# Mutating a nanobody against TsaB

The target was TsaB, the type 1 dimerization subunit of the tRNA (adenosine(37)-N6)-threonylcarbamoyltransferase complex, from the Patescibacteria group.

Target sequence: MNTILFIDTTSNEIIKVGLIINGEEHSVEQNLDKKKAQALLPLIEKILKEKKLKLQDISGIQVNPGPGSFTGIRVGLTIANTLAFLLKVPLNGKPVGEMIDPIY

Starting nanobody, numbered sequentially along the chain: EVQLVESGGGLVQPGGSLTLSCAASGFDIEYNPMAWYRQAPGKKRELVAGILSEDITNYMDSVKGRFTISRDNAKNSVYLQMNSLRAEDTAVYYCATALYAGGKQYAVWGQGTLVTVSS

Folding the sequences together gives this model.
């Protein structure tokens, strides 16, 4: 099973996180709560649990490096680089361990 | 208020050991990927070690076998045990995660703690 996690935080208004499972996209959007800190990992685990999957079942990560919100891009890239590193999976099709820089 | 505070840096001789600590407040580390980065003068910041759980960790190649990342969820703290330190390990070490908070979106970084490995 090929499970790609994708992350798009290029918007100032929404966070988009999803799974591509055997080429089929399943995504969730969440409005940014400007008054509270929001973590991406619980959202990612929620969508994985809905498909009866765990973080270790992810085979690759895709992140939108931009253009878009400067601050949002940095948050998305930080999480995506960290997760790809921890799960030892390709990020944006690059070899394991290679990080993605923002596009401004 | 979301905050990360690093401590435990210092001056140490080659072959020595240090334990870095990262105390987090304003969010639960249990539900966030946590990482240690470092930056030496004139070099790019690099990802040193990361943790999602006790079973999901990773390290950059040059520190594998010498550094151990861990966490204590009850204390909301992340640790980096650094053994067999080398001159090349000299850097400011940062604890990091990524969050959206307070109408601003940012990667959350501590202020850093300096590790100097020198004879």
């Amino acid at each position: 099973m090929n499970t790609i996690l994708f992350i798009d935080t290029t918007s100032n208004e929404i966070i988009k996180v999803g799974l591509i499972i055997n080429g089929e996209e399943h995504s969730v959007e969440q409005n940014l709560d400007k008054k509270k800190a929001q973590a991406l990992l619980p959202l990612i685990e929620k969508i994985l649990k809905e498909k009866k999957l765990k973080l270790q079942d992810i085979s690759g990560i895709q992140v939108n490096p931009g253009p878009g919100s400067f601050t949002g891009i940095r948050v998305g890239l930080t999480i995506a680089n960290t997760l790809a590193f921890l799960l030892k999976v390709p990020l944006n099709g690059k070899p394991v361990g290679e990080m993605i820089d923002p596009i401004y | 208020e979301v905050q990360l505070v690093e401590s435990g840096g210092g001056l140490v001789q080659p072959g020595g050991s240090l334990t870095l600590s990262c105390a987090a407040s304003g969010f639960d580390i249990e539900y966030n990927p946590m990482a240690w980065y470092r930056q030496a003068p004139g070099k790019k910041r690099e990802l040193v070690a990361g943790i999602l759980s006790e079973d999901i960790t990773n390290y950059m190649d040059s520190v594998k076998g010498r550094f151990t990342i861990s966490r204590d969820n009850a204390k909301n703290s992340v640790y980096l045990q650094m053994n067999s330190l080398r001159a090349e390990d000299t850097a400011v070490y940062y604890c990091a995660t990524a969050l959206y908070a307070g109408g601003k979106q940012y990667a959350v970084w501590g202020q850093g703690t300096l590790v100097t490995v020198s004879s």

All structures and outcomes here were computed by a model, and none was measured in an experiment.

## Round 1: G50->K + G102->K

Binder G50 in CDR2 grazed target F85 and L86, while G102 in CDR3 shared a backbone hydrogen bond with target K34. Computationally, this variant bound far less favorably than the starting design, which remained the template. No reliable pose emerged. Lysine may have crowded position 50 or restricted the loop at 102.

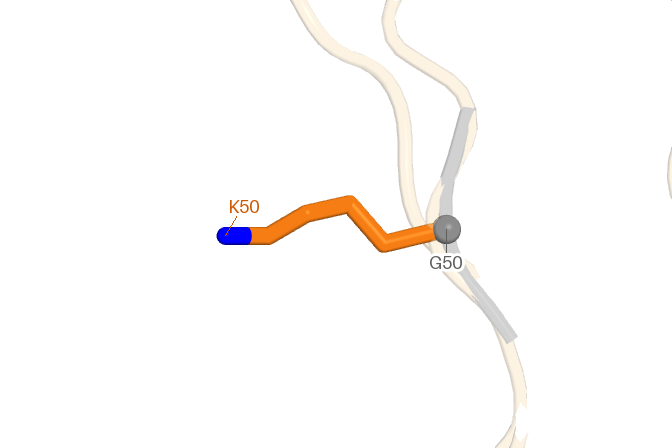
G50->K, with the old binder overlaid on the new pose, the old side chain gray, the new one orange and no target residue (otherwise blue) near enough to draw. Dashes in these pictures mark polar contacts in a single prediction; only those that persist from model to model count as bonds in the text.

## Round 2: G26->W + T57->H + G103->Q

These binder residues made only light contacts: G26 (CDR1) with target A37, T57 (CDR2) with target L86 and K88, and G103 (CDR3) with target K34. The variant was predicted to bind about as strongly as the template and was not kept.

Q103 packed against target K34, H57 stayed marginal, and W26 found no steady partner. Elsewhere, binder Y37 gained a hydrogen bond to target T82, while binder L52 and Y100 lost some contacts. Gains and losses may have canceled.

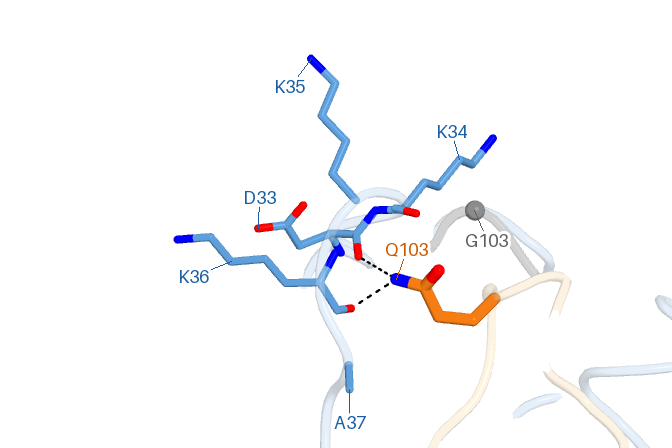
G103->Q beside target D33, K34, K35, K36 and A37.

## Round 3: N58->F + Q105->S + Y106->T

Binder N58 in CDR2 hydrogen-bonded to the target F85 backbone and packed against F85 and K88. In CDR3, Q105 rested on target T71 and V75, and Y106 grazed V75. With these mutations, the modelled complex appeared less stable, so the template stood.

The pose changed, placing F58 against target L55 and L87, while S105 hydrogen-bonded to target N81, I100 and D101. Phenylalanine cannot make asparagine's hydrogen bond, which may have contributed to the shift.

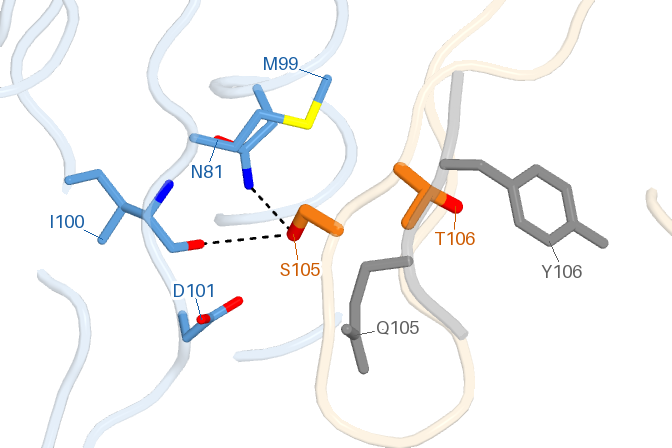
Q105->S + Y106->T near target N81, M99, I100 and D101, with the old binder overlaid on the new pose.

## Round 4: Y31->D

Binder Y31 in CDR1 brushed target A39, L41 and P42. The mutation was predicted to make the binder more potent at binding, and this variant became the template.

D31 packed against target P42. CDR3 also adjusted: Y100 gained target L40 and Y106 gained target T71 and V75, although binder A98, L99 and G102 lost contacts. With no salt bridge in evidence, the smaller side chain may simply have let the loops settle better.

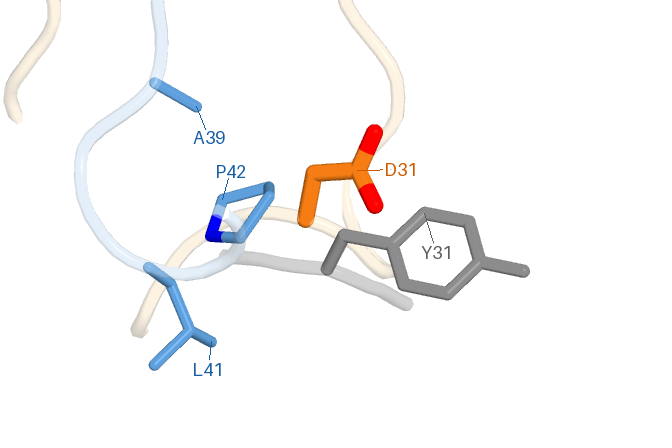
Y31->D beside target A39, L41 and P42.

## Round 5: Y100->V

Binder Y100 in CDR3 lay against target I15, L32, L40, G72 and V75 and shared a backbone hydrogen bond with target Q38. Computationally, the variant bound comparably to the template, which was retained. V100 preserved the hydrogen bond and the packing on I15 and L32, suggesting that the ring's longer reach added little.

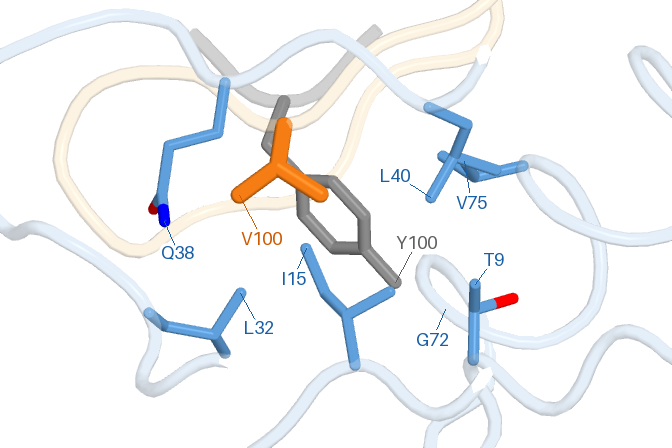
Y100->V among target T9, I15, L32, Q38, L40, G72 and V75.

## Round 6: N32->Y + L52->I

Binder N32 in CDR1 skimmed target A39 and L41, and L52 in CDR2 packed against target L41, L83 and L86. The variant was predicted to bind less strongly than the template and was dropped.

Y32 met target Q38 and A39, while I52 exchanged target L83 for L55. Isoleucine's branching may have suited this leucine-rich patch less well, or tyrosine may have been too bulky.

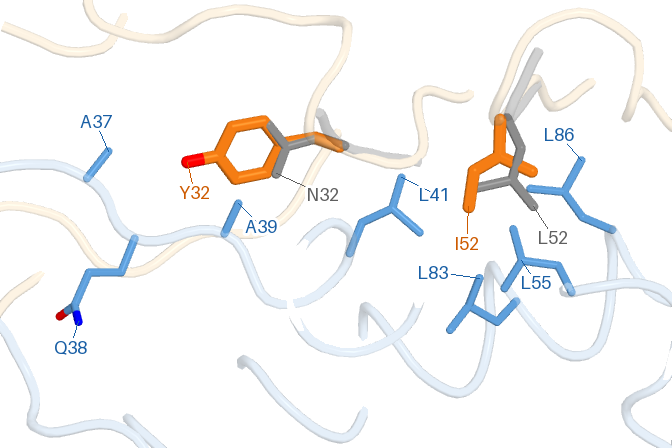
N32->Y + L52->I near target Q38, A39, L41, L55, L83 and L86.

## Round 7: N58->L + Y59->W + K104->L

Binder N58 bonded to the target F85 backbone and lay against F85, L86 and K88. Binder Y59 (CDR2) and K104 (CDR3) grazed target F85 and T71, respectively. The modelled complex appeared far less stable, and the template was unchanged. The binder could not be placed reliably, so loss of the N58 hydrogen bond was only one possible cause.

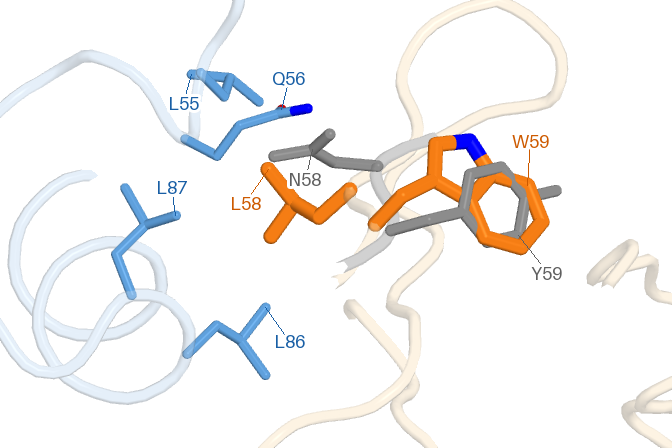
N58->L + Y59->W near target L55, Q56, L86 and L87, with the old binder overlaid on the new pose.

## Round 8: N58->D

Binder N58, the hydrogen-bond partner of the target F85 backbone, was mutated alone. The change was predicted to leave the binder far less potent at binding than the template and was discarded.

D58 still packed against target F85 and L86 and even formed a salt bridge with K88, but the hydrogen bond disappeared. Aspartate has nearly asparagine's shape but cannot donate to a backbone carbonyl. That donor probably mattered more than the new charge pair.

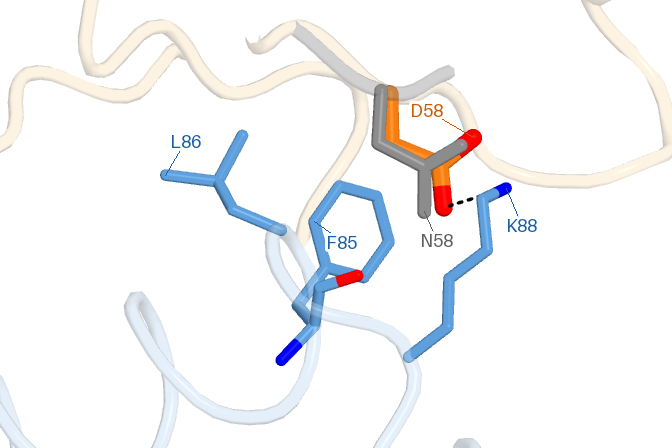
N58->D beside target F85, L86 and K88.

## Round 9: G50->W + I56->Y + Y100->I

In CDR2, G50 brushed target F85 and L86, and I56 rested on target Q56. Binder Y100 occupied the patch around target I15 and L32. Computationally, the variant bound far less favorably than the template and was rejected. No dependable pose was found. Since position 100 had tolerated valine, added bulk in CDR2, perhaps at 50, seemed the likelier cause.

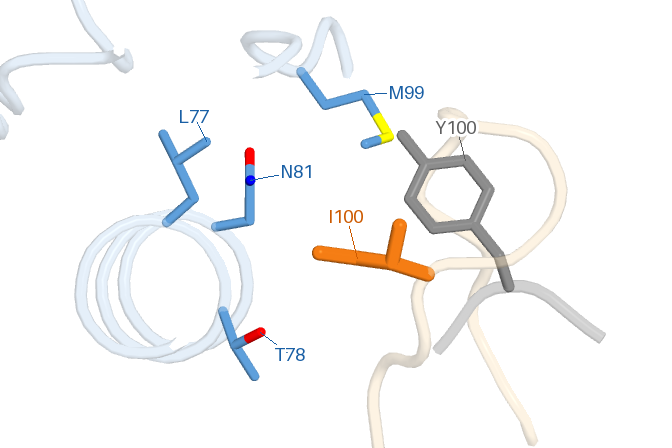
Y100->I near target L77, T78, N81 and M99, with the old binder overlaid on the new pose.

## Round 10: E30->R + N58->R + Y100->V

Binder E30 in CDR1 had no steady contact, N58 engaged target F85, L86 and K88, and Y100 covered the patch around target I15 and L32. Predicted binding was weaker than the template's, and the variant was set aside.

R30 only grazed target L41, and V100 kept the backbone bond to target Q38. R58 preserved the bond to target F85 but brought a positive charge close to K88. Repulsion there was a plausible cause, though it was not isolated.

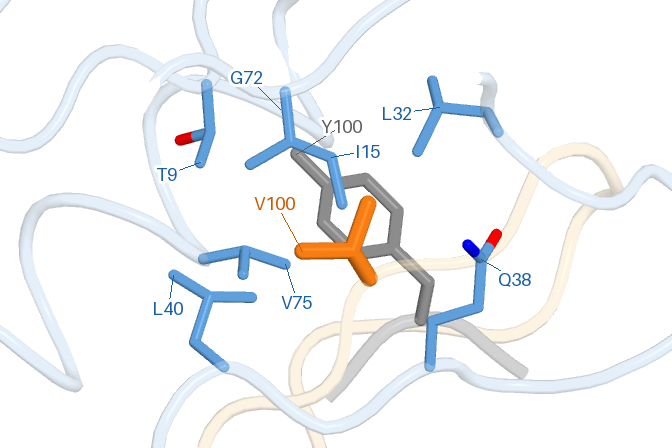
Y100->V with target T9, I15, L32, Q38, L40, G72 and V75.

## Round 11: T57->Q + Y59->F + A101->V

Binder T57 and Y59 lightly touched target L86 and F85, respectively, and A101 in CDR3 skimmed target K36 and A37. The modelled complex appeared about as stable as before, so the template stayed. Q57 and F59 remained peripheral. V101 packed against target A37 and binder A98 regained target V75, perhaps offset by binder L52 losing target L83.

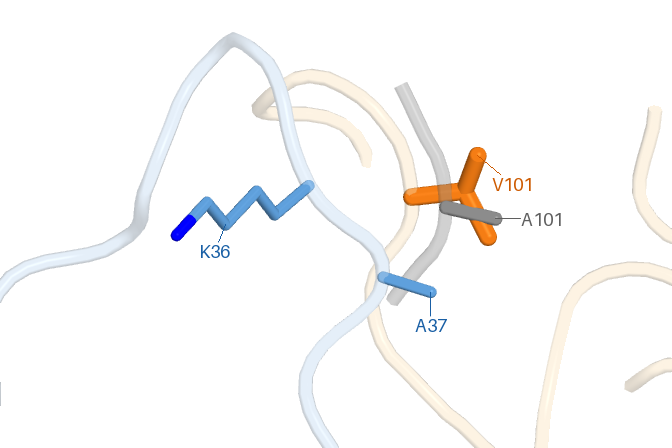
A101->V beside target K36 and A37.

## Round 12: G50->D + N58->S + L99->I

Binder G50 grazed target F85 and L86, N58 bonded to the F85 backbone, and L99 in CDR3 brushed target A37, Q38 and V75. The mutations were predicted to make binding far weaker than the template's and were not kept. There was no trustworthy pose to explain this. Burying a charge at 50 or shortening the donor at 58 could each have been costly.

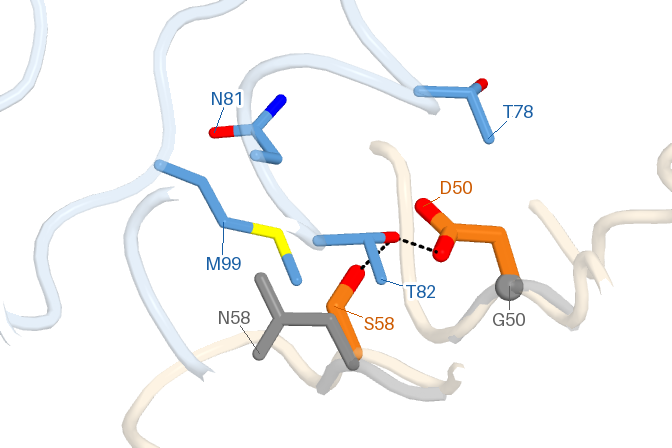
G50->D + N58->S near target T78, N81, T82 and M99, with the old binder overlaid on the new pose.

## Round 13: N32->I + N58->Q + A98->L

Binder N32 skimmed target A39 and L41, N58 bonded to target F85, and A98 in CDR3 sat against the target helix at T78 and I79. Computationally, the variant bound far less favorably than the template and was discarded. Its pose was uncertain. Glutamine's extra length may have misplaced the amide, or leucine may not have fitted against the helix.

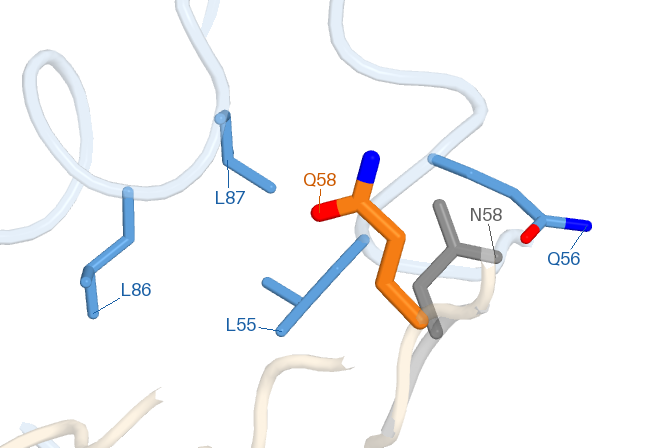
N58->Q near target L55, Q56, L86 and L87, with the old binder overlaid on the new pose.

## Round 14: L99->F + Y100->V

Binder L99 grazed target A37, Q38 and V75, while Y100 covered target I15, L32, L40, G72 and V75 and bonded to the Q38 backbone. The variant was predicted to bind more strongly and became the template.

F99 only brushed target V75, and V100 packed against target L40 without the backbone bond. Framework Y37 gained a hydrogen bond to target T82 and packing on target M99, and binder A98 regained target V75. Binder D31, L52 and I56 lost contacts. Y100->V alone had been neutral, which implicated F99, by itself or with valine, probably through a reseating of the binder.

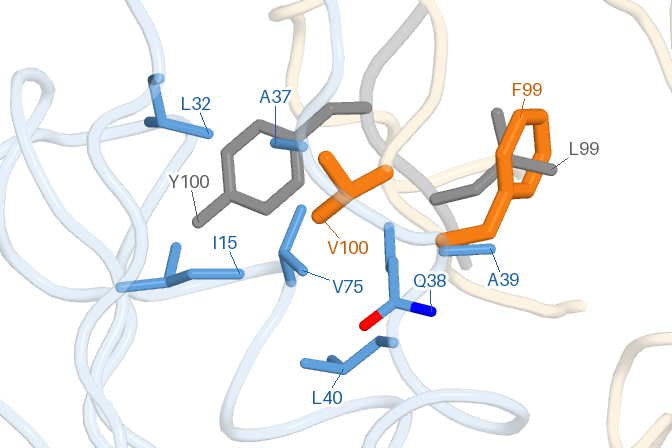
L99->F + Y100->V among target I15, L32, A37, Q38, A39, L40 and V75.

## Round 15: N58->L + G103->Y + Y106->I

Binder N58 still bonded to target F85. In CDR3, G103 skimmed target L32 and K35, and Y106 grazed target V75. The modelled complex appeared far less stable, so the template stood. No reliable pose emerged, and although the result fitted a need for the N58 amide, the CDR3 mutations could also have contributed.

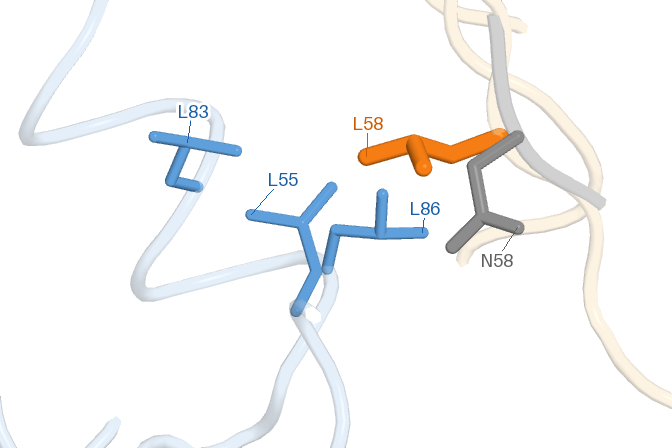
N58->L near target L55, L83 and L86, with the old binder overlaid on the new pose.

## Round 16: N32->L

Binder N32 made only glancing contact with target L41. The mutation was predicted to leave the binder about as potent at binding as the template and was not adopted. L32 had no steady contact, suggesting that this position contributed little directly. Binder I56 gained target L86, while binder P33 lost target L41 and T82.

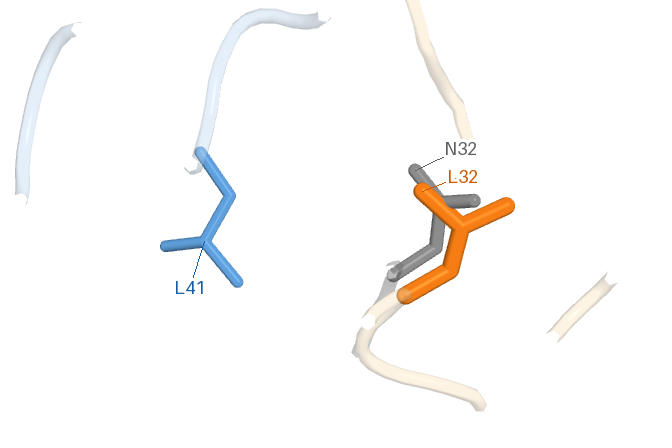
N32->L beside target L41.

## Round 17: P33->F + I56->W

Binder P33 in CDR1 packed against target L41, I79, T82 and L83, and I56 brushed target Q56 and L86. Computationally, the variant bound comparably to the template, which was retained.

F33 lay on target T78, I79 and T82. W56 reached target L55, Q56 and L87 and hydrogen-bonded to the L86 backbone. These gains may have been offset by position 33 leaving target L41 and L83.

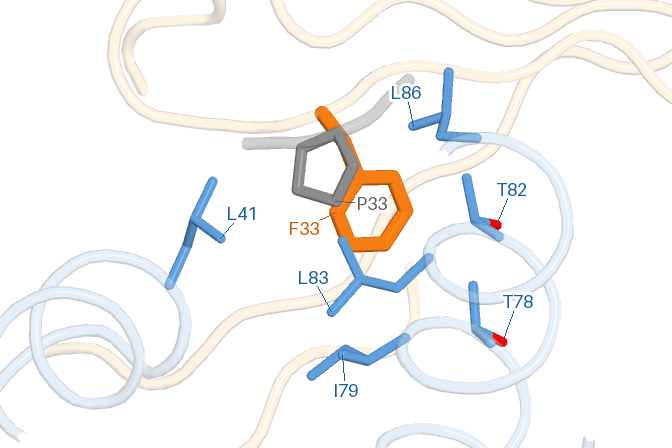
P33->F among target L41, T78, I79, T82, L83 and L86.

## Round 18: D28->T + Q105->L + A107->D

Binder D28 in CDR1 had no steady contact. In CDR3, Q105 bonded to the target T9 backbone and packed against target L32 and V75, while A107 rested on target R74 and V75. The variant was predicted to bind more strongly and became the template.

T28 still had no steady partner, and L105 kept the packing without the hydrogen bond. D107 stayed against R74 and V75 and added a hydrogen bond to target T78. Leucine plausibly suited its nonpolar neighbors, and aspartate the nearby hydroxyl and positive charge, but neither was tested alone.

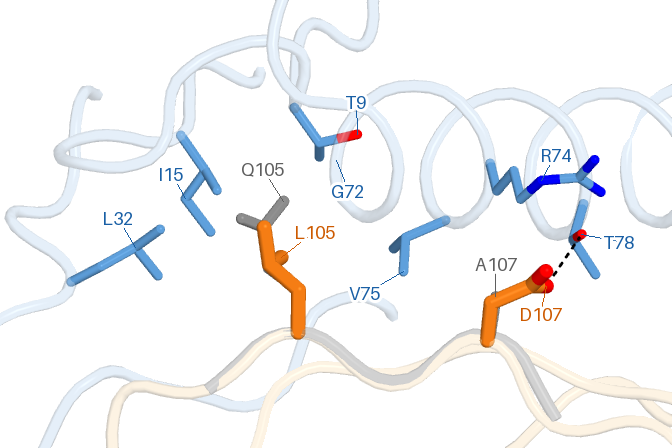
Q105->L + A107->D among target T9, I15, L32, G72, R74, V75 and T78.

## Final design: D28->T + Y31->D + L99->F + Y100->V + Q105->L + A107->D

The round 18 variant was the best overall, combining the mutations of rounds 4, 14 and 18. It was predicted to bind far better than the starting design, with a confidently modelled interface.

Final sequence: EVQLVESGGGLVQPGGSLTLSCAASGFTIEDNPMAWYRQAPGKKRELVAGILSEDITNYMDSVKGRFTISRDNAKNSVYLQMNSLRAEDTAVYYCATAFVAGGKLYDVWGQGTLVTVSS

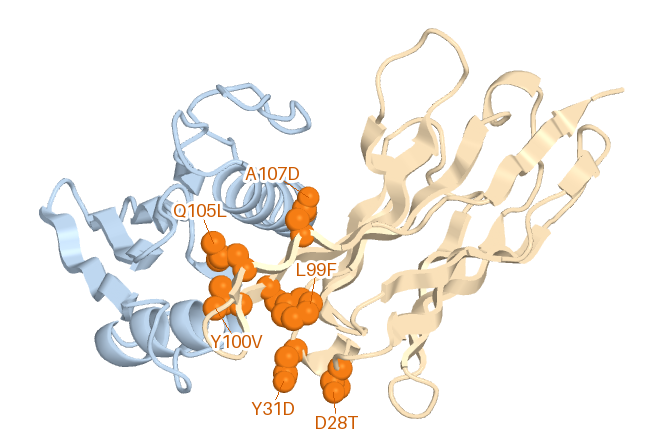
The whole final complex, with the target pale blue, the binder pale orange and side chains that differ from the start as orange spheres.

## What this target wants from a binder

The predictions favored covering the target helix from R74 to L86 with compact or aliphatic side chains: binder P33 on target I79, T82 and L83, A98 on V75, T78 and I79, framework L47 on N81 and F85, and I56 on L86. Binder P33 and L52 also covered nearby target L41, and L105 met target L32 and V75.

Among polar contacts, the clearest preference was asparagine at binder 58, bonded to the target F85 backbone. The best model also had hydrogen bonds from binder Y37 to target T82 and from D107 to target T78, and a salt bridge from framework K44 to target D101. Aspartate was favored over tyrosine at binder 31, while F99 with V100, and L105 with D107 and T28, were favored as groups.

The predictions argued against replacing binder N58, since every variant that did so fared worse, even with a new salt bridge. Large or charged residues at binder 50 also looked risky, though they always came with other mutations. Extra contacts at binder 56, 101 or 103 brought no net predicted gain in the combinations tried.